The target is the BRCT domain of DNA ligase from Hamiltonella defensa subsp. Acyrthosiphon pisum.

Target sequence: KPNHPFRDKTVVLTGSLNAFTRDDLKAHLISLGAKVSGSVSKKTDFLIAGENPGSKAQKAEKSGIKIMNEPELIEFLKALKPEGTKV

Starting nanobody, numbered sequentially along the chain: EVQLVESGGGVVQPGGSLRLSCAASGFALRDFDNYWYRQAAGIERELIASINVDGGIWYVDSVKGRFTISRDNSENTMYLQMNSLRAEDTGLYYCTAFDIGSILRGGLGGRRYWGQGTLVTVSS

None of these binders has been made or assayed, so every structure and binding effect is a prediction.

The first candidate puts leucine in place of the binder's Gly101, a CDR3 residue with no stable target contact. With this mutation, the binder is predicted to underperform the starting design, which remains the current lead. The candidate has no reliable docked position. A larger side chain may disturb the loop in this setting, but no contacts confirm that.

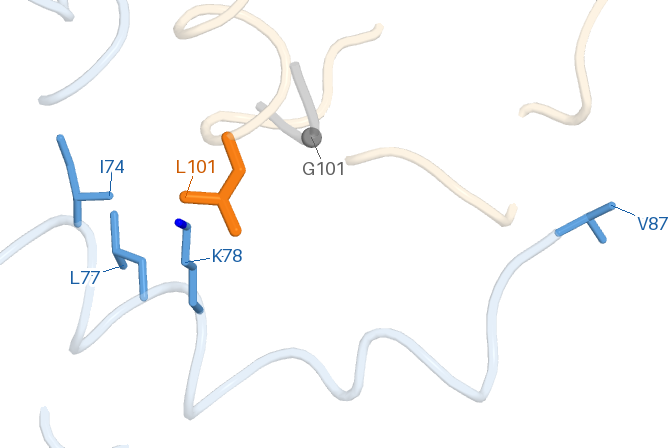
Leucine in place of Gly101 near target Ile74, Leu77, Lys78 and Val87, with the old residue gray, the new orange and the target's blue. In every panel, a dashed line is a polar contact in that particular model; only those that persist from model to model count as bonds in the text.

The next candidate has leucine in place of Phe98 and arginine in place of Ser102, both in CDR3. Phe98 rests against target Phe20 and Asp24, while Ser102 has no consistent partner. With both mutations, the modelled binder grips the target far better and becomes the current lead. Leu98 keeps only the Asp24 contact, Arg102 makes no lasting contact, and target Ile74 passes from binder Ile103 to Leu104. These contacts do not explain so large a gain, and neither mutation can be credited alone.

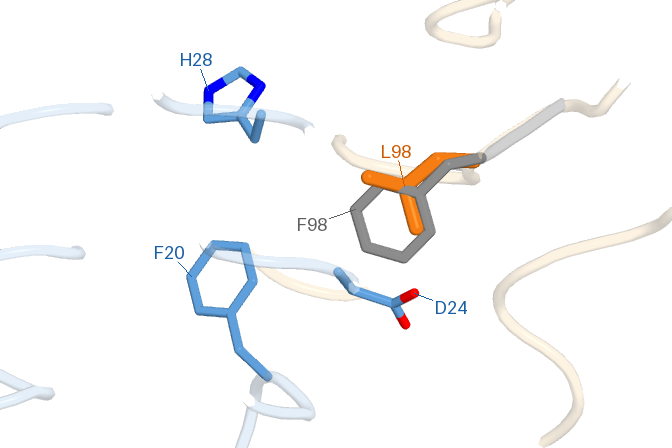
Leucine in place of Phe98, beside target Phe20, Asp24 and His28.

Glutamine in place of Asp33 comes with asparagine in place of Ser50. In CDR1, Asp33 hydrogen-bonds to target His28; in CDR2, Ser50 grazes target Ser31. For predicted binding, the pair is a large step backward from the current lead, and its placement on the target is uncertain. The longer, neutral glutamine may spoil the histidine bond, asparagine may crowd its site, or both.

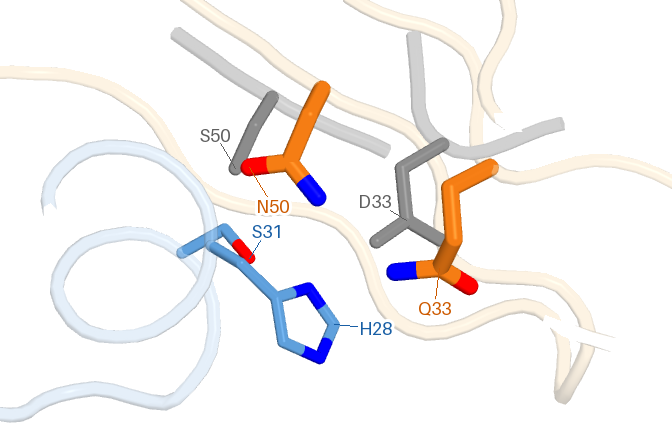
Glutamine in place of Asp33 and asparagine in place of Ser50, with target His28 and Ser31.

Another candidate puts leucine in place of both Ile100 and Arg111 in CDR3. Ile100 lies against target Phe20 and His28, whereas Arg111 has no regular contact. So changed, the binder is expected to fall far short of the current lead. No dependable binding arrangement emerges. The two target rings may favor isoleucine's branching, although the lost arginine charge could also matter.

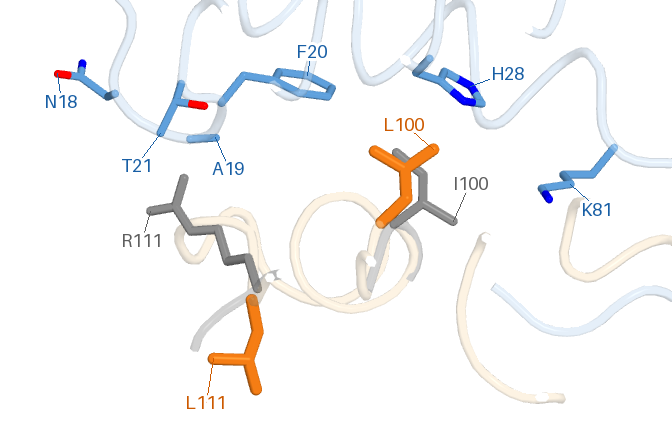
Leucine in place of Ile100 and Arg111, with target residues including Phe20 and His28.

Also in CDR3, phenylalanine in place of Ile103 accompanies glycine in place of Leu104. Ile103 touches target Ala19 and Phe20, and Leu104 covers Ile74, Leu77 and Lys78 on a target helix. This binder's computed grip is far worse than the current lead's, and its docking is unresolved. Glycine removes a hydrophobic side chain and probably loosens the loop, while phenylalanine may be too bulky next door.

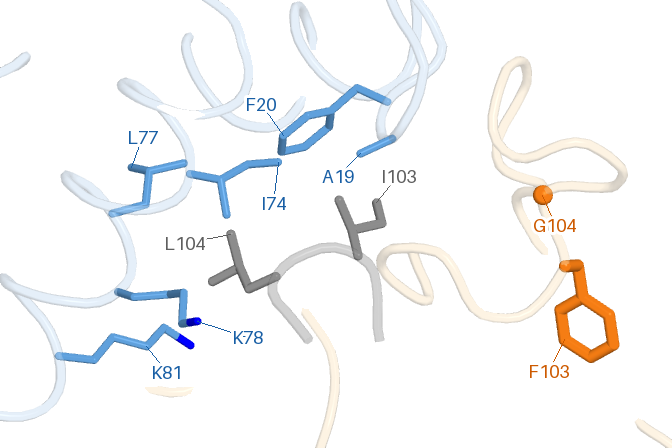
Phenylalanine in place of Ile103 and glycine in place of Leu104, overlaid on the earlier pose near target Ala19, Phe20, Ile74, Leu77 and Lys78.

In CDR2, the next candidate has alanine in place of Ser50 and leucine in place of Trp58. Ser50 skims target Ser31, and Trp58 leans on target Ile30 and Ser31. In terms of predicted binding, this is a step backward from the current lead. Ala50 sits against Ser31, and Leu58 meets target Ile30 and Gly33. Binder Tyr35 adds hydrogen bonds to the backbone of target Ala27 and His28, and framework Leu47 reaches Ala27. The added contacts may not make up for tryptophan's broad ring, though its role is not isolated.

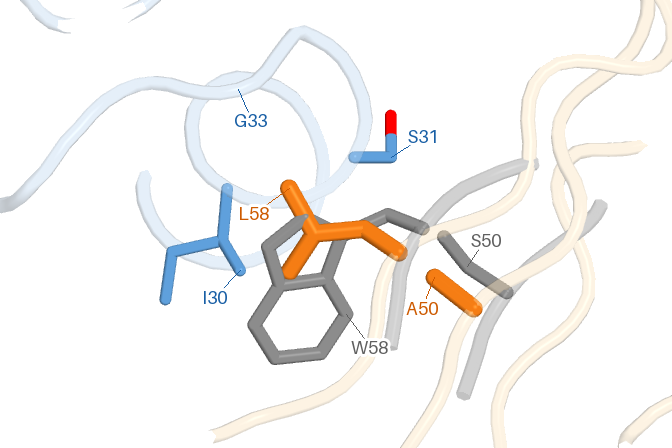
Alanine in place of Ser50 and leucine in place of Trp58, with target Ile30, Ser31 and Gly33.

Asparagine in place of Ser50 returns, now with tryptophan in place of Ile57. The original residues only brush target Ser31 and Lys1, respectively. With these mutations, the binder is predicted to underperform the current lead by a wide margin. Both new side chains press more closely on those partners, but binder Leu104 loses target Lys78. Extra bulk in CDR2 may compromise how CDR3 sits.

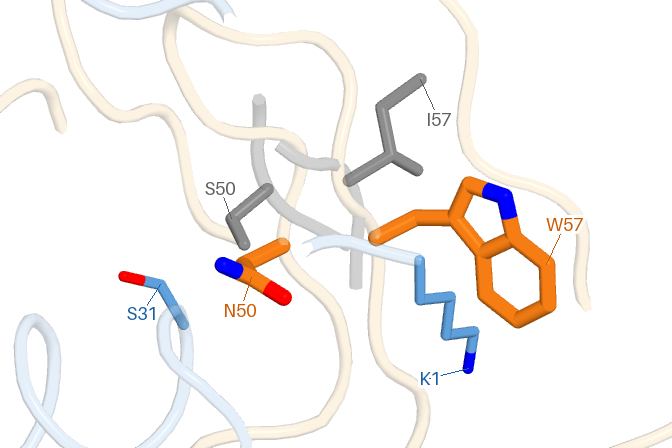
Asparagine in place of Ser50 and tryptophan in place of Ile57, with target Ser31 and Lys1.

Phenylalanine in place of Trp58 is then paired with histidine in place of Leu98. Trp58 contacts target Ile30 and Ser31, and Leu98 contacts target Asp24. The modelled binder holds the target far less well than the current lead and cannot be placed with confidence. A smaller ring at 58 and a more polar side chain at 98 could weaken two separate patches at once.

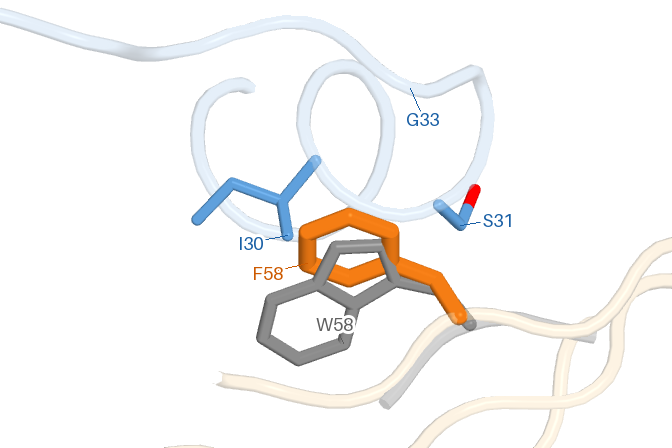
Phenylalanine in place of Trp58, beside target Ile30, Ser31 and Gly33.

The same positions next take glutamate in place of Trp58 and aspartate in place of Leu98, again altering the contacts with target Ile30, Ser31 and Asp24. For computed binding, this is a major setback from the current lead, with no trustworthy bound structure. Glutamate is probably a poor cover for hydrophobic Ile30, and aspartate may be repelled by Asp24.

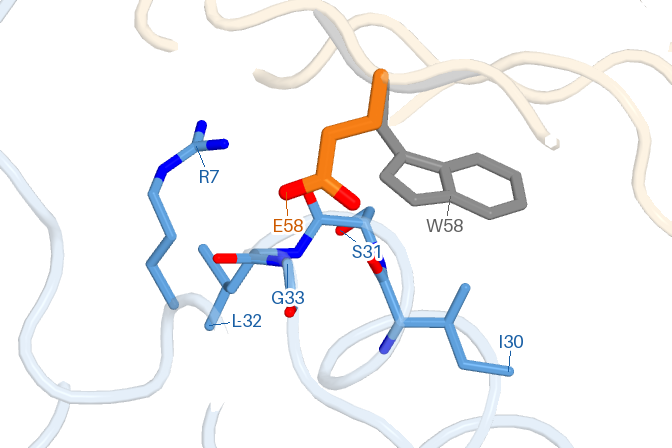
Glutamate in place of Trp58, overlaid on the earlier pose near target Arg7, Ile30, Ser31, Leu32 and Gly33.

The following candidate carries histidine in place of Tyr35 and glutamate in place of Ile57. Tyr35, in CDR1, rests on target Ala27, while Ile57 lightly touches target Lys1. With this pair, the binder is expected to trail the current lead. His35 stays against Ala27 and hydrogen-bonds to its backbone, but Glu57 finds no steady partner. As with the earlier alanine and leucine pair, an extra hydrogen bond is no guarantee, perhaps because polar groups must give up water to form one.

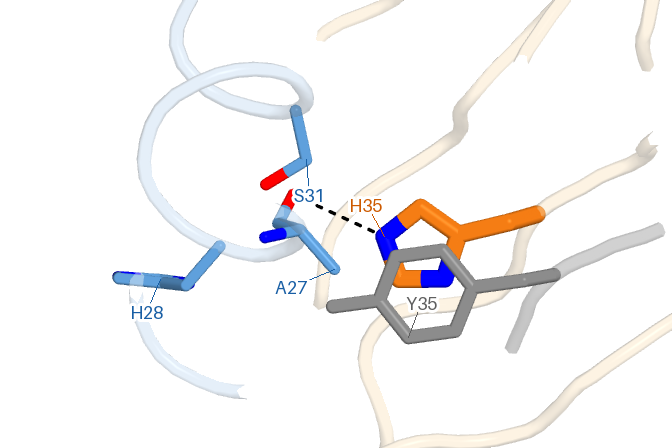
Histidine in place of Tyr35, beside target Ala27, His28 and Ser31.

Next come tyrosine in place of Asp54 in CDR2 and proline in place of Gly109 in CDR3. Neither original residue consistently touches the target. This binder is predicted to grip better and becomes the current lead. Its pose shifts, with Tyr54 lying against target Leu32 and Pro82, and Pro109 grazing target Asn18 and Ala19. Binder Tyr35 and Asn52 gain hydrogen bonds to the target backbone at His28 and Ser31, respectively, and binder Ile103 regains target Ile74. An aromatic ring plausibly suits the nonpolar leucine and proline patch better than aspartate does, though Pro109 may contribute.

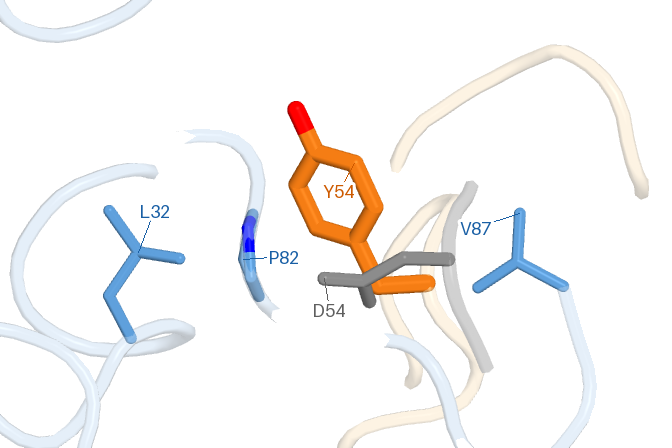
Tyrosine in place of Asp54, with target Leu32, Pro82 and Val87.

Aspartate in place of Gly110 is combined with isoleucine in place of Arg112. In CDR3, Gly110 shares a backbone hydrogen bond with target Ala19, and Arg112 lies against target Asp24 in a salt bridge. In modelled binding, the combination is a step down from the current lead. The pose shifts, Asp110 has no stable contact, Ile112 scarcely reaches Asp24, and binder Ile103 loses target Ile74. Giving up both polar links is a likely cause.

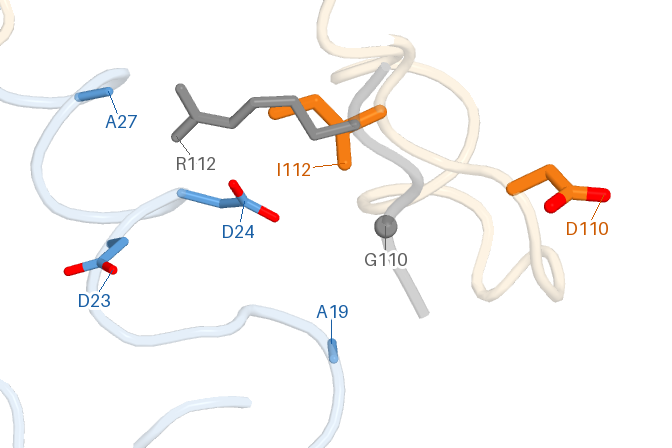
Aspartate in place of Gly110 and isoleucine in place of Arg112, with target Ala19, Asp23, Asp24 and Ala27.

Leucine in place of Gly101 appears again, this time with arginine in place of Pro109. Gly101 still lacks a steady partner, and Pro109 just brushes target Asn18 and Ala19. With these mutations, the binder is predicted to outbind the current lead, and both carry forward. Leu101 now meets target Pro82, while Arg109 settles against Ala19. Since the same leucine was unfavorable in the starting design, either the pose adopted with Tyr54 gives it a useful surface or the arginine outweighs its cost.

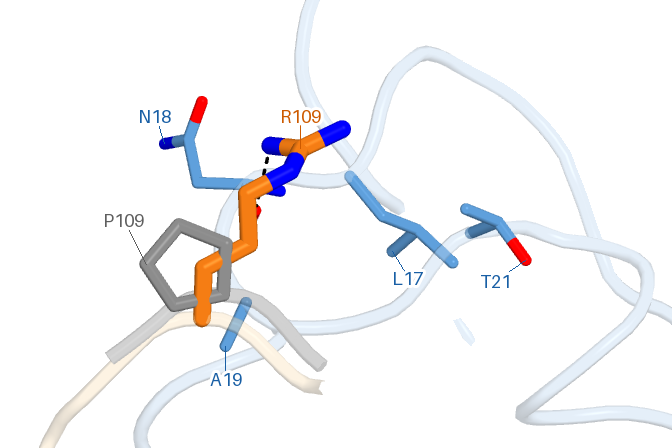
Arginine in place of Pro109, beside target Leu17, Asn18, Ala19 and Thr21.

Back in CDR2, a candidate has phenylalanine in place of Tyr54 and tyrosine in place of Gly56. Tyr54 by now touches target His4, Leu32, Leu80, Lys81 and Pro82, while Gly56 has no persistent contact. The computed grip is about the same, and the current lead stays. Phe54 keeps Leu32, Leu80 and Pro82 and adds target His28; Tyr56 reaches target Pro2, His4 and Leu32. The ring at 54 may matter more than its hydroxyl, although Tyr56 could be masking a loss.

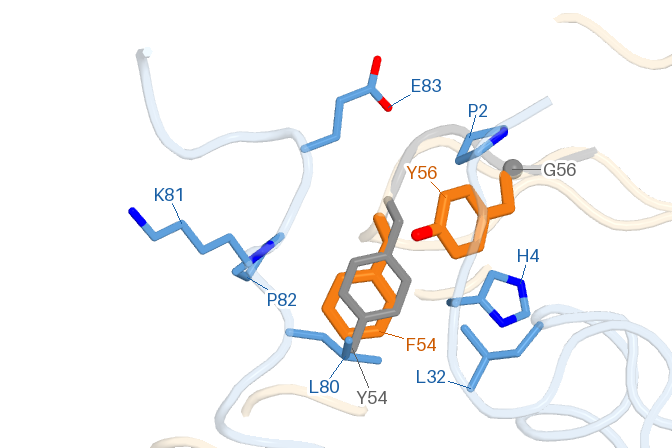
Phenylalanine in place of Tyr54 and tyrosine in place of Gly56, with target residues including Pro2, His4, Leu32, Leu80 and Pro82.

Aspartate in place of Asn52 is tested alone. This CDR2 asparagine sits against target Ser31 and hydrogen-bonds to both its backbone and side chain. For predicted binding, the mutation is neither a gain nor a loss, and the current lead keeps asparagine. Asp52 contacts target Leu32 instead, while binder Leu104 and Arg105 pick up target Ile74 and Val87, respectively. These contacts may offset the lost bonds, or the bonds may contribute little.

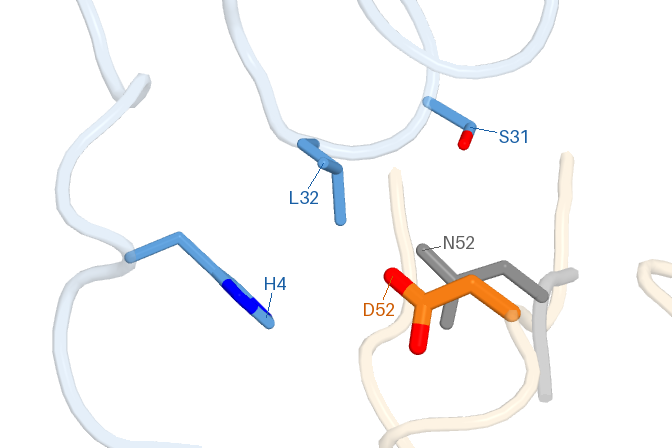
Aspartate in place of Asn52, with target His4, Ser31 and Leu32.

Phenylalanine in place of Leu98 restores the starting residue where leucine touches only target Asp24. With this mutation, the binder is expected to outbind the current lead, and it takes over that role. Phe98 spans target Phe20 and Asp24, while binder Arg112 loses its close packing with Asp24 but keeps the salt bridge. Contact between the two aromatic rings probably helps. This hints that the earlier large gain came from Arg102, although the surrounding sequence has since changed.

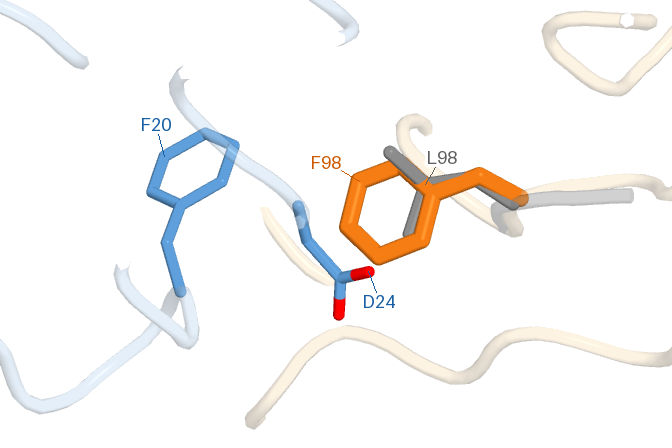
Phenylalanine in place of Leu98, beside target Phe20 and Asp24.

Glutamine in place of Asp99 is paired with glutamate in place of Ile100. In CDR3, Asp99 forms a salt bridge with target Lys86, and Ile100 rests on target Phe20 and His28. With both mutations, the modelled binder grips far worse than the current lead and has no convincing docked arrangement. Removing a charge pair and pushing a carboxylate against phenylalanine could each be costly.

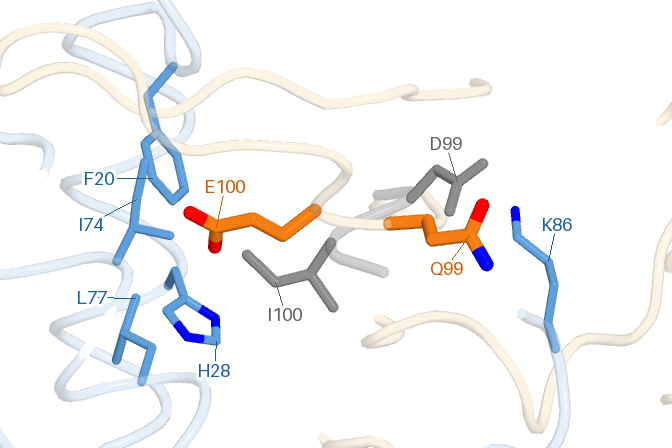
Glutamine in place of Asp99 and glutamate in place of Ile100, overlaid on the earlier pose near target Phe20, His28 and Lys86.

The best design overall is the candidate that restores Phe98. It differs from the start by tyrosine in place of Asp54, leucine in place of Gly101, and arginine in place of both Ser102 and Gly109. It is predicted to bind far better than the start, with a confidently modelled interface.

Final sequence: EVQLVESGGGVVQPGGSLRLSCAASGFALRDFDNYWYRQAAGIERELIASINVYGGIWYVDSVKGRFTISRDNSENTMYLQMNSLRAEDTGLYYCTAFDILRILRGGLRGRRYWGQGTLVTVSS

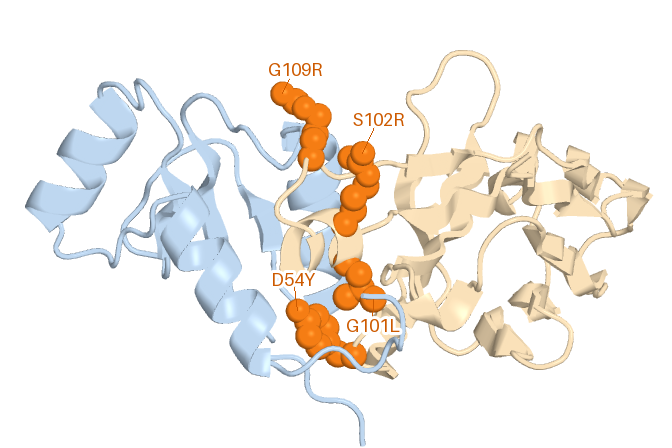
The whole final complex, with the target pale blue, the binder pale orange and side chains that differ from the start as orange spheres.

The predictions favor a hydrophobic CDR3: binder Phe98, Ile100 and Ile103 around target Phe20, and binder Leu104 against target Leu77 and Lys78. The preference for phenylalanine over leucine at 98 rests on a single mutation, whereas most others are inferred from pairs. In CDR2, they favor Trp58 over target Ile30 and an aromatic residue at 54 against target Leu32, Leu80 and Pro82. Binder Leu101 also reaches Pro82, but is favored only in designs carrying Tyr54, or a similar ring, and Arg109. Binder Arg102 is worth keeping, though no contact explains it.

The favored designs retain polar links from binder Asp33, Asp99, Gly110 and Arg112 to target His28, Lys86, Ala19 and Asp24, respectively, along with binder Tyr35 on target Ala27. Binder position 52 accepts asparagine or aspartate. The predictions argue against acidic residues at binder positions 58, 98 and 100, added bulk at 50 and 57, and removal of the side chain at 104. They give no reason to trade established hydrophobic coverage for extra hydrogen bonds.